A minibinder for a putative quinol monooxygenase

A glutamate on one of the target's helices gave this site its most distinctive feature, an acidic side chain that met the backbone at the start of the binder's helix. The target was a putative quinol monooxygenase from Celeribacter, possibly one domain of it, and the binder had 63 residues. Every structure and binding outcome here was computed, not measured.

Target sequence: MYKFIITIDLQKDTRDMILARAPAAQKATREEPGCIAYDFYTCTDNPDRLVFVETWRDEAAHAEHMEYEHTKSFIAFHEQFHKSLTFETINIASPTD

Starting binder: MEERYEIDGIPAVIRPLDPDNPHNFSIELENVGNIPGIGFEVYLLYREYRAKVEREAREAEAQ

Predicted complex (target, then binder):
Amino acid sequence: MYKFIITIDLQKDTRDMILARAPAAQKATREEPGCIAYDFYTCTDNPDRLVFVETWRDEAAHAEHMEYEHTKSFIAFHEQFHKSLTFETINIASPTD
Amino acid sequence: MEERYEIDGIPAVIRPLDPDNPHNFSIELENVGNIPGIGFEVYLLYREYRAKVEREAREAEAQ
């Protein structure tokens, strides 16, 4: 199971434009076979910060996600408004042998 | 210890998040606005770094 946490500090006054497109991106992504969770969060006291939390069955599922046109289109849209980006990967090894 | 990379002239810093699990790391970039394709470039760096970590783990097991 792969979890990604993407923290984005945005250029001023760009959050709502990105959030307007979030429902369509979430719907399309959550329909992918390997998507366990795909959620966007705002910071309660920082209107210029978005946090994306994604959970994928495996790395192959995430690789397929990155090839979909809806993914490429959404990334191409919101990436232009970033000031900084932190991408964190959390690979949770199964305890089964 | 952090490792330094570069994407289109922008510094990309990779840091371990867990010293006992090298598969858990962060990639950090600043000043990324208005760089077309930077989101996919970050993904490619992730793929390459993950492959490096997996190679090193295999080599350590073989010794």
């Amino acid at each position: 199971m792969y979890k990604f946490i993407i923290t984005i500090d945005l250029q001023k006054d760009t959050r709502d434009m990105i959030l307007a497109r979030a429902p369509a991106a979430q719907k399309a992504t959550r329909e992918e076979p390997g998507c366990i969770a795909y959620d966007f969060y705002t910071c309660t006291d920082n209107p210029d910060r978005l946090v994306f939390v994604e959970t994928w069955r495996d790395e192959a599922a995430h690789a397929e996600h990155m090839e979909y046109e809806h993914t490429k289109s959404f990334i191409a849209f919101h990436e232009q408004f970033h000031k900084s980006l932190t991408f964190e990967t959390i690979n949770i090894a199964s305890p089964t042998d | 210890m952090e490792e330094r990379y570069e994407i289109d002239g922008i510094p990309a810093v990779i840091r371990p998040l867990d010293p006992d699990n090298p598969h858990n790391f962060s990639i950090e970039l600043e000043n990324v606005g208005n760089i077309p394709g930077i989101g996919f470039e970050v993904y490619l760096l992730y793929r390459e770094y993950r492959a490096k970590v997996e190679r090193e783990a295999r080599e350590a097991e073989a010794q």

That glutamate was the target's Glu79, hydrogen-bonded to binder residues 37 to 39. Nearby, the binder's third strand paired with the target's strand from Lys83 to Thr89, and its helix rested against the target's His62, Met66, Leu85 and Phe87. A script chose the substitutions, all in the binder, each time building on the best design so far.

Step 1. Swapping in N24D and Y43F left a weaker predicted binder. The binder's Asp24 met the target's Ile90 and Asn91 as asparagine had. On the helix, Phe43 lacked the tyrosine hydroxyl but stayed against the target's His62 and Met66, and added Ala63. These contacts did not explain the decline.

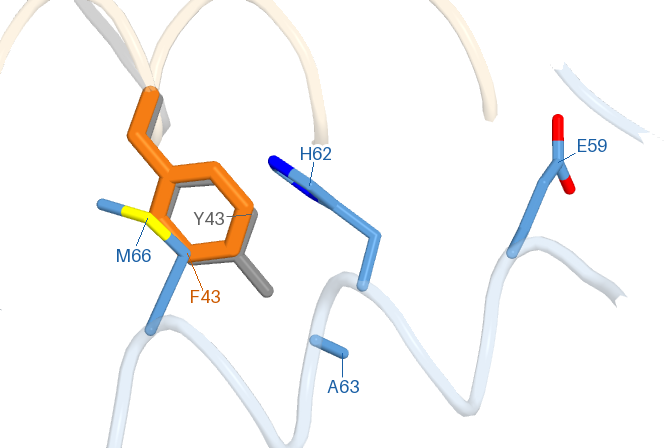
Y43F near the target's His62, Ala63 and Met66, with the old side chain gray, the new one orange and target residues blue. Here and below, any dashes link polar atoms that lie close in one sampled model; the text goes by what most predictions agree on, which may be fewer bonds.

Step 2. Carrying L29G and E30N, the binder was predicted to underperform the best design so far. Its Gly29 still paired with the target's Leu85, and position 30 still only grazed Lys83 and Ser84. Contacts shifted elsewhere, with the binder's Ile27 leaving the target's Phe87. Flexible glycine may have loosened the strand.

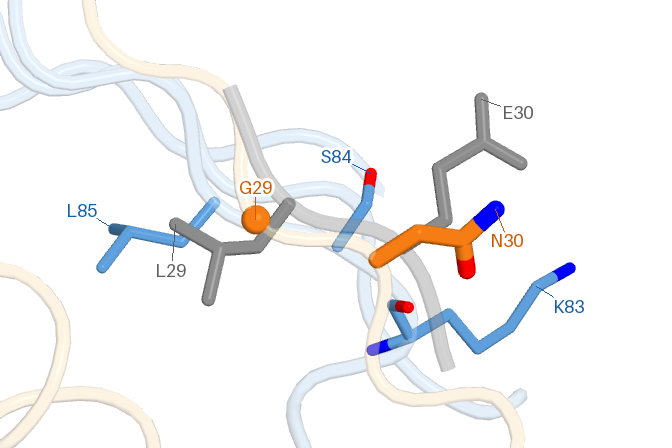
L29G and E30N beside the target's Lys83, Ser84 and Leu85.

Step 3. For L29V with N34T, the computed effect on binding was neutral, and neither was kept. Valine, which suits strands, preserved the backbone bond to the target's Leu85. In the following loop, Thr34 gave up only a faint touch on the target's Gln80.

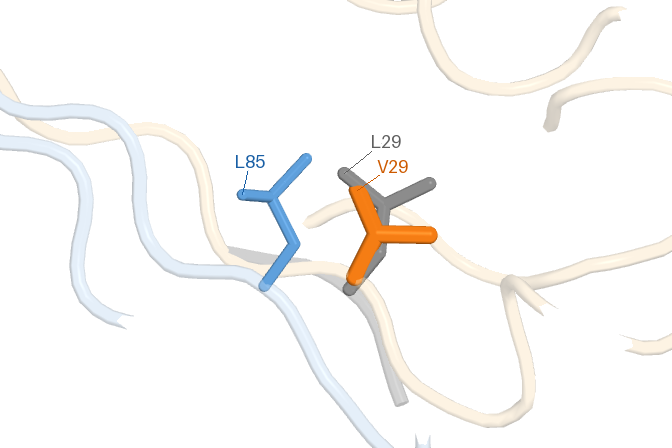
L29V opposite the target's Leu85.

Step 4. F25E, L29I and N31E together were predicted to be severely detrimental to binding. All three positions had paired with the target's strand, and Phe25 had also leaned on its Thr89. No reliable bound arrangement emerged. Extra acid beside a strand bearing the target's Glu88 was one possible cause.

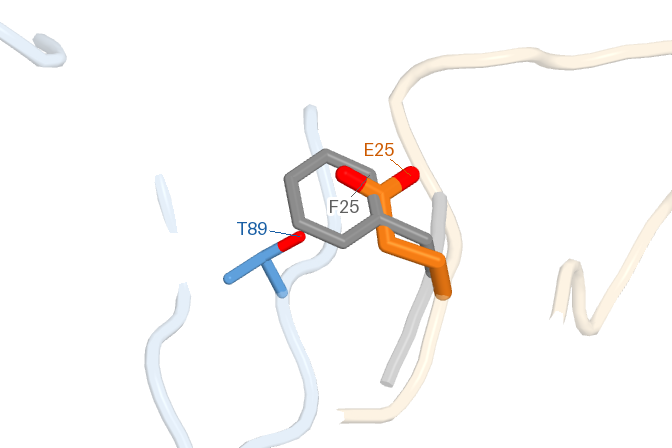
F25E with the target's Thr89.

Step 5. Introducing F25Y and E28R gave an equally good predicted binder, so the starting design stayed. Tyr25 kept an aromatic ring on the target's Thr89, along with the backbone bond. Arg28 hydrogen-bonded to the target's Ser84 and Thr86, where glutamate had made little contact, while the binder's Tyr46 left Thr89.

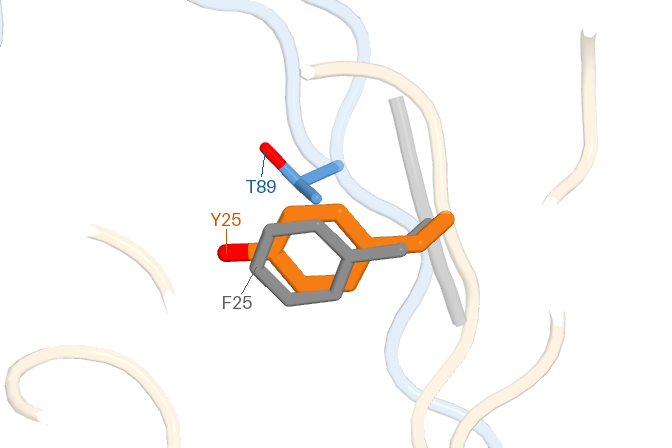
F25Y against the target's Thr89.

Step 6. With V32L, G33T and Y43S, the binder matched the best design so far in predicted binding and was set aside. Leu32 spread from the target's His82 onto Lys83 and Ser84, while Thr33 stayed peripheral. The small Ser43 kept the target's Met66 but lost His62, and the salt bridge from the binder's Arg50 to the target's Glu59 disappeared. Gains and losses may have cancelled.

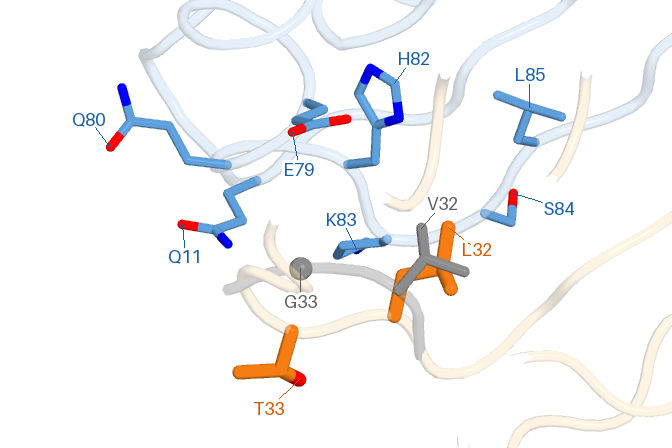
V32L and G33T near the target's His82, Lys83 and Ser84.

Step 7. The computed effect of F25K with E30R was unfavorable for binding. Lys25 kept the backbone bond to the target's Thr89 but lost the packing that both phenylalanine and tyrosine had supplied. Arg30, like glutamate, hardly reached the target's Lys83 and Ser84. The missing ring was a plausible cause, though not an isolated one.

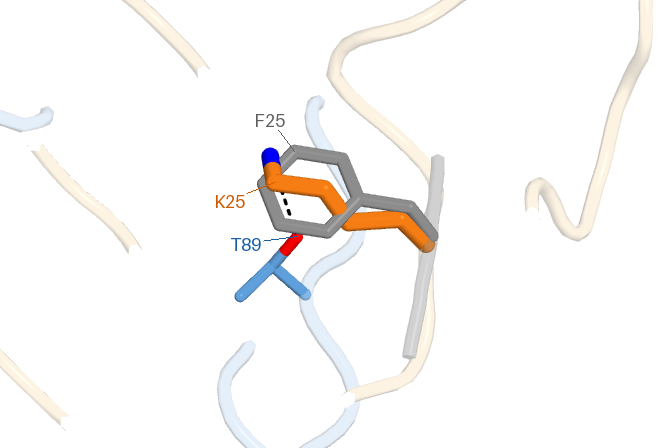
F25K beside the target's Thr89.

Step 8. E28R with G39Y was predicted to be beneficial for binding, and both were carried forward. At the start of the helix, Gly39 had offered only its backbone to the target's Glu79. Tyr39 kept that bond and laid its ring among the target's Met66, Ile75, His78 and Leu85, a largely hydrophobic pocket. Arg28 hydrogen-bonded to the target's Thr86. Since E28R had appeared in a neutral pair in step 5, filling the pocket seemed the likelier source of the gain.

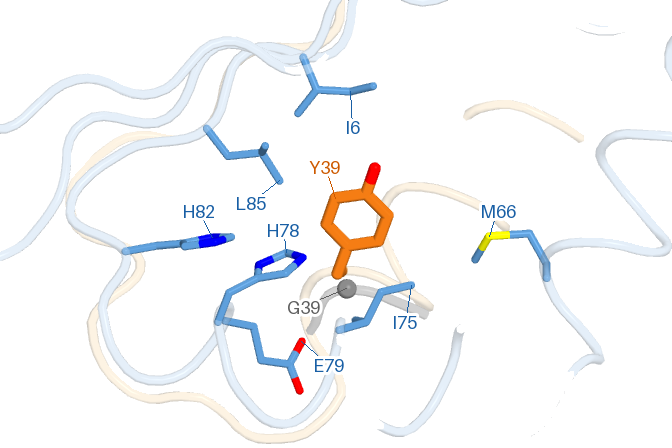
G39Y among the target's Met66, Ile75, His78, Glu79 and Leu85.

Step 9. Swapping in L29N, G37Q and Y39F left a much weaker predicted binder. Phe39 still occupied the pocket, but neither it nor Gln37 retained the backbone bond to the target's Glu79. Asn29 stayed paired with the target's Leu85, while the binder's Asn31 came away from Lys83. Both the helix anchor and the strand's end seemed to have loosened.

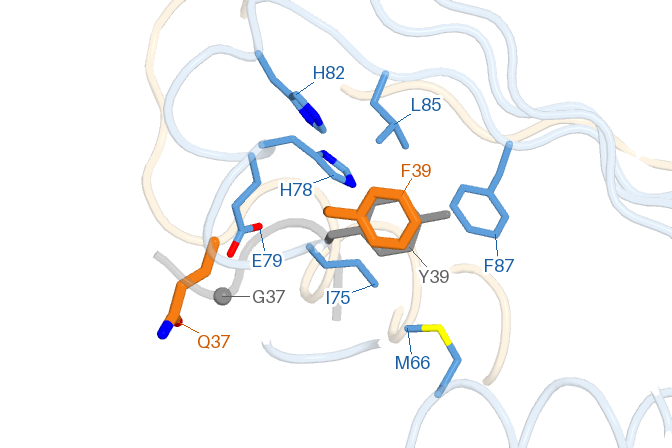
Y39F and G37Q near the target's Met66, Ile75, Glu79 and Leu85.

Step 10. Carrying P11T, E30T and N31Y, the binder was predicted to outperform the best design so far, and replaced it. Its strand slid two residues along the target's: position 31 now paired with Leu85 instead of Lys83, and position 25 with Asn91 instead of Thr89. Thr30 hydrogen-bonded to the target's Thr86, where glutamate had had no firm partner, and the binder's Asn24 reached the target's Ile92 and Ala93. Position 11 stayed off the interface. Threonine and tyrosine both favor strands and may have encouraged this new register, though no substitution was tested alone.

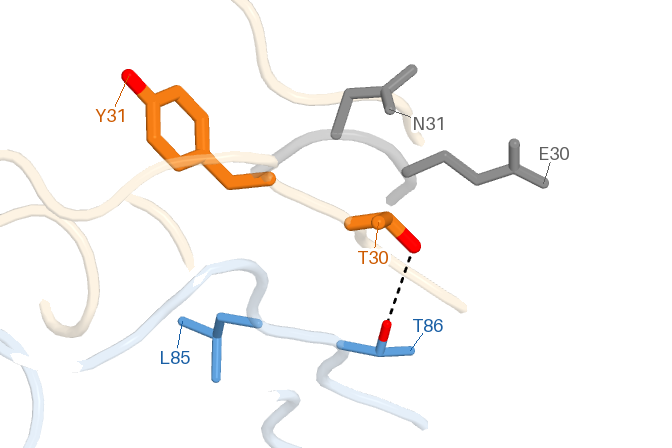
N31Y and E30T by the target's Leu85 and Thr86, with the old binder laid onto the new pose.

Step 11. For H23S, L29W and N34W, the computed effect on binding was strongly unfavorable. Ser23 lost the backbone bond to the target's Asn91, and Trp29 packed against Leu85 instead of pairing with Phe87. Trp34 exchanged contacts with the target's Gln80 and His82 for ones with Glu79 and Gln80. The binder's Asn24 and Phe25 also lost their backbone partners, suggesting that the bulky rings had disturbed the strand pairing.

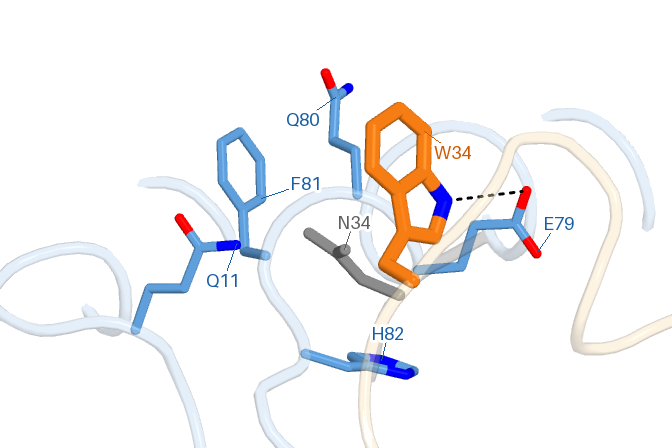
N34W near the target's Glu79, Gln80 and His82.

Step 12. I27T, P36R and E54Q were predicted to be highly detrimental to binding. Ile27 had paired with the target's Thr89, Pro36 had brushed Glu79, and the binder's Glu54 had had no regular partner. The variant could not be placed with confidence. Losing a hydrophobic strand residue or a rigid loop proline might have unsettled the fold.

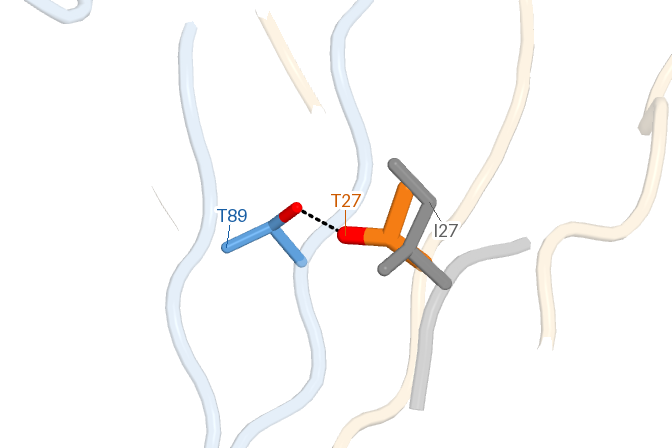
I27T with the target's Thr89.

Step 13. Introducing F25Y and S26I gave an equally good predicted binder, and neither was retained. Tyrosine again stood in for phenylalanine, now packing and pairing with the target's Asn91. Ile26 added the target's Glu88 to serine's contact with Ile90, without evident benefit.

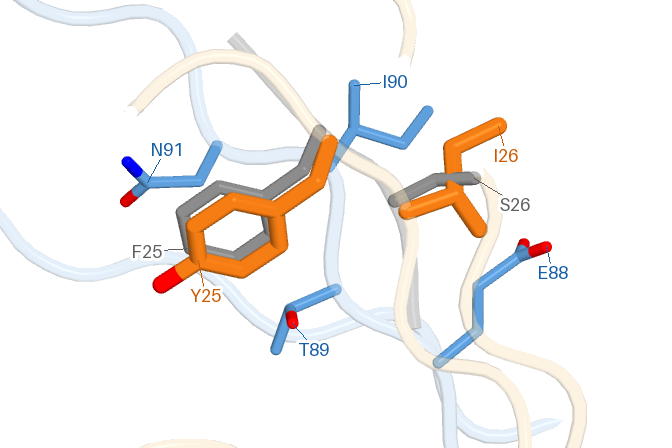
F25Y and S26I along the target's Glu88, Ile90 and Asn91.

Step 14. With N24M, Y31F and I38L, predicted binding fell far below that of the best design so far. The strand slipped back to its original register, Phe31 pairing with the target's Lys83 and Phe25 with Thr89. Met24, lacking asparagine's amide, left the target's Ile92 and Ala93 for Ile90. Leu38, like isoleucine, only skimmed the target's Glu79. The slip probably mattered, but its trigger was unresolved.

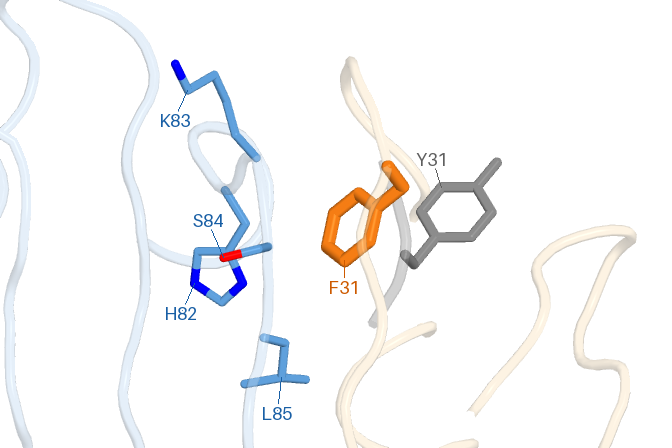
Y31F near the target's His82, Lys83, Ser84 and Leu85, with the old binder laid onto the new pose.

Step 15. The computed effect of S26D with I27L was neutral for binding, so neither was adopted. Asp26 stayed on the target's Ile90 but brought a like charge near Glu88. Leu27 kept the backbone bond to the target's Thr89 and added packing there, which may have offset the repulsion.

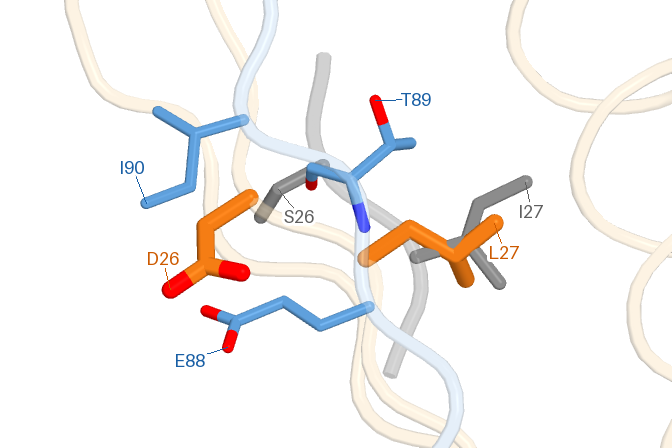
I27L and S26D opposite the target's Glu88, Thr89 and Ile90.

Step 16. F25H with Y43L was predicted to be detrimental to binding. His25 paired with the target's Asn91 but no longer packed against it, echoing lysine in step 7. Leu43 kept tyrosine's contacts with the target's His62, Met66 and Phe87, though the binder's Tyr39 lost the target's His78. Position 25 seemed to prefer a larger, less polar ring.

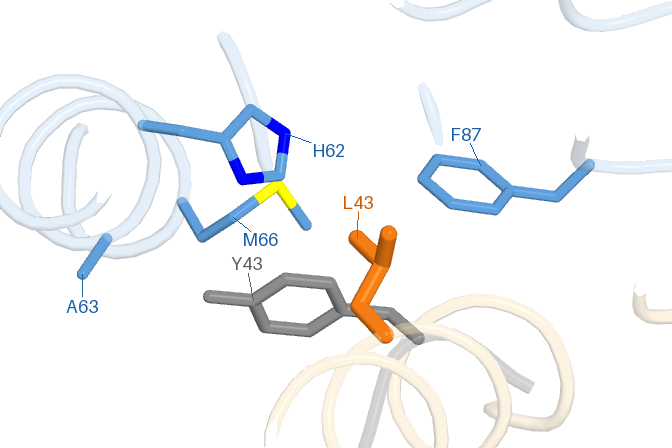
Y43L against the target's His62, Met66 and Phe87.

Step 17. Swapping in R28V and F40Y left a far weaker predicted binder. Val28 still touched the target's Thr86 but could not form arginine's salt bridge with Glu88. Tyr40 kept the target's Met66 and hydrogen-bonded to Glu67, leaving Lys72 and Ile75. The strand again reverted to its original register, suggesting that the salt bridge or the phenylalanine's packing had helped hold the newer one.

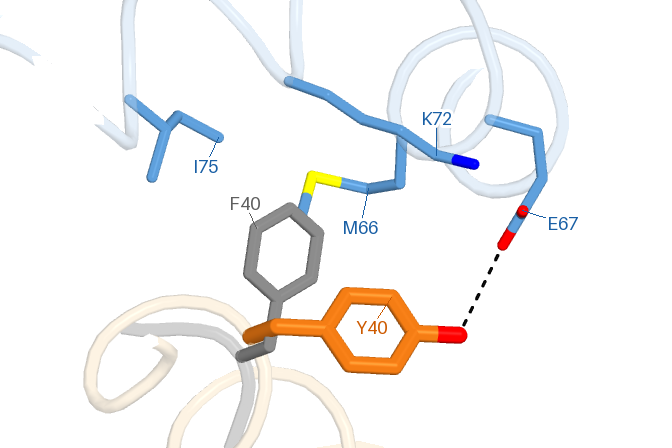
F40Y among the target's Met66, Glu67, Lys72 and Ile75.

Step 18. Carrying I35K and Y46A, the binder was predicted to outperform the best design so far, and both were kept. Lys35, like isoleucine, scarcely met the target's Glu79. On the helix, Tyr46 had hydrogen-bonded to the target's Tyr2 and packed against Tyr2, Phe4, Phe87 and Thr89, whereas Ala46 touched only Phe87. The lost contacts did not explain the gain. Perhaps alanine relieved crowding and steadied the helix, or lysine suited the loop better.

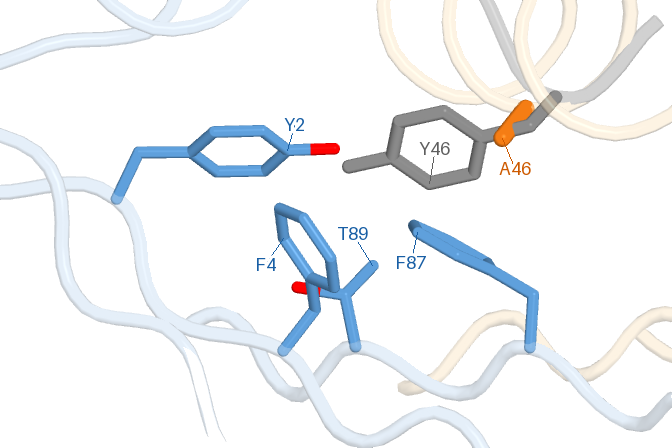
Y46A facing the target's Tyr2, Phe4, Phe87 and Thr89.

Step 19. For T30V with R47S, the computed effect on binding was sharply unfavorable, with no dependable placement of the binder. Valine has threonine's shape but lacks the hydroxyl that had bonded to the target's Thr86. Arg47 had only grazed the target's Glu59 and Ala63. That pointed toward the hydroxyl, although serine could also have weakened the helix.

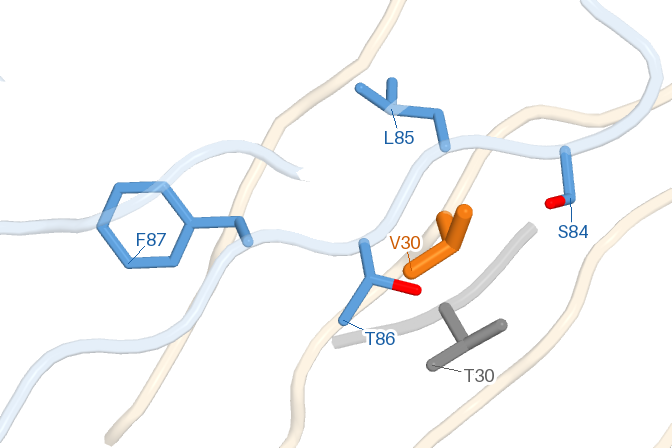
T30V by the target's Thr86 and neighboring strand residues, with the variant laid onto the earlier design's pose.

The best design overall came from step 18 and carried P11T, E28R, E30T, N31Y, I35K, G39Y and Y46A. Its modelled interface was confident, and its predicted binding far exceeded that of the start.

Final binder: MEERYEIDGITAVIRPLDPDNPHNFSIRLTYVGNKPGIYFEVYLLAREYRAKVEREAREAEAQ

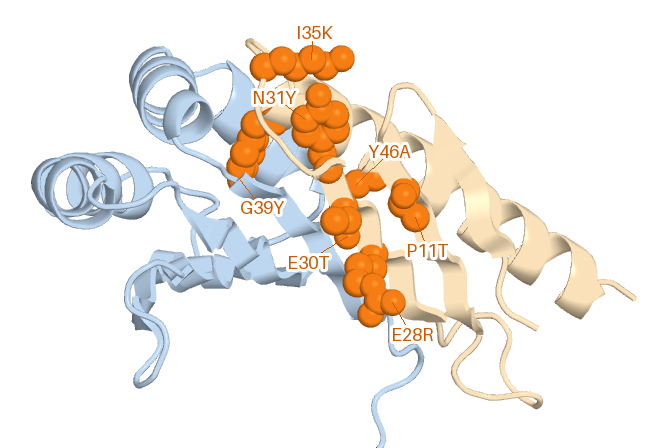
The whole final complex, with the target pale blue, the binder pale orange and the side chains that differ from the start as orange spheres.

The predictions favored a binder strand paired along the target from Lys83 to Asn91, in the register that set binder position 31 opposite Leu85. That strand did best with Asn24 reaching the target's Ala93, phenylalanine or tyrosine at 25, aliphatic residues at 27 and 29, Arg28 against the target's Glu88, Thr30 bonded to the target's Thr86, and Tyr31.

On the helix, they favored backbone at binder positions 37 to 39 bonded to the target's Glu79, and Tyr39 filling the pocket by the target's Met66, Ile75 and Leu85. Phe40 and Tyr43 covered the target's Met66, a small residue sufficed at 46, and Arg50 met the target's Glu59.

They disfavored designs with charged residues or histidine at binder position 25, or glycine, asparagine or tryptophan at 29, though each came with other substitutions. Above all, they argued against changes that let the strand slip back or freed the helix from the target's Glu79.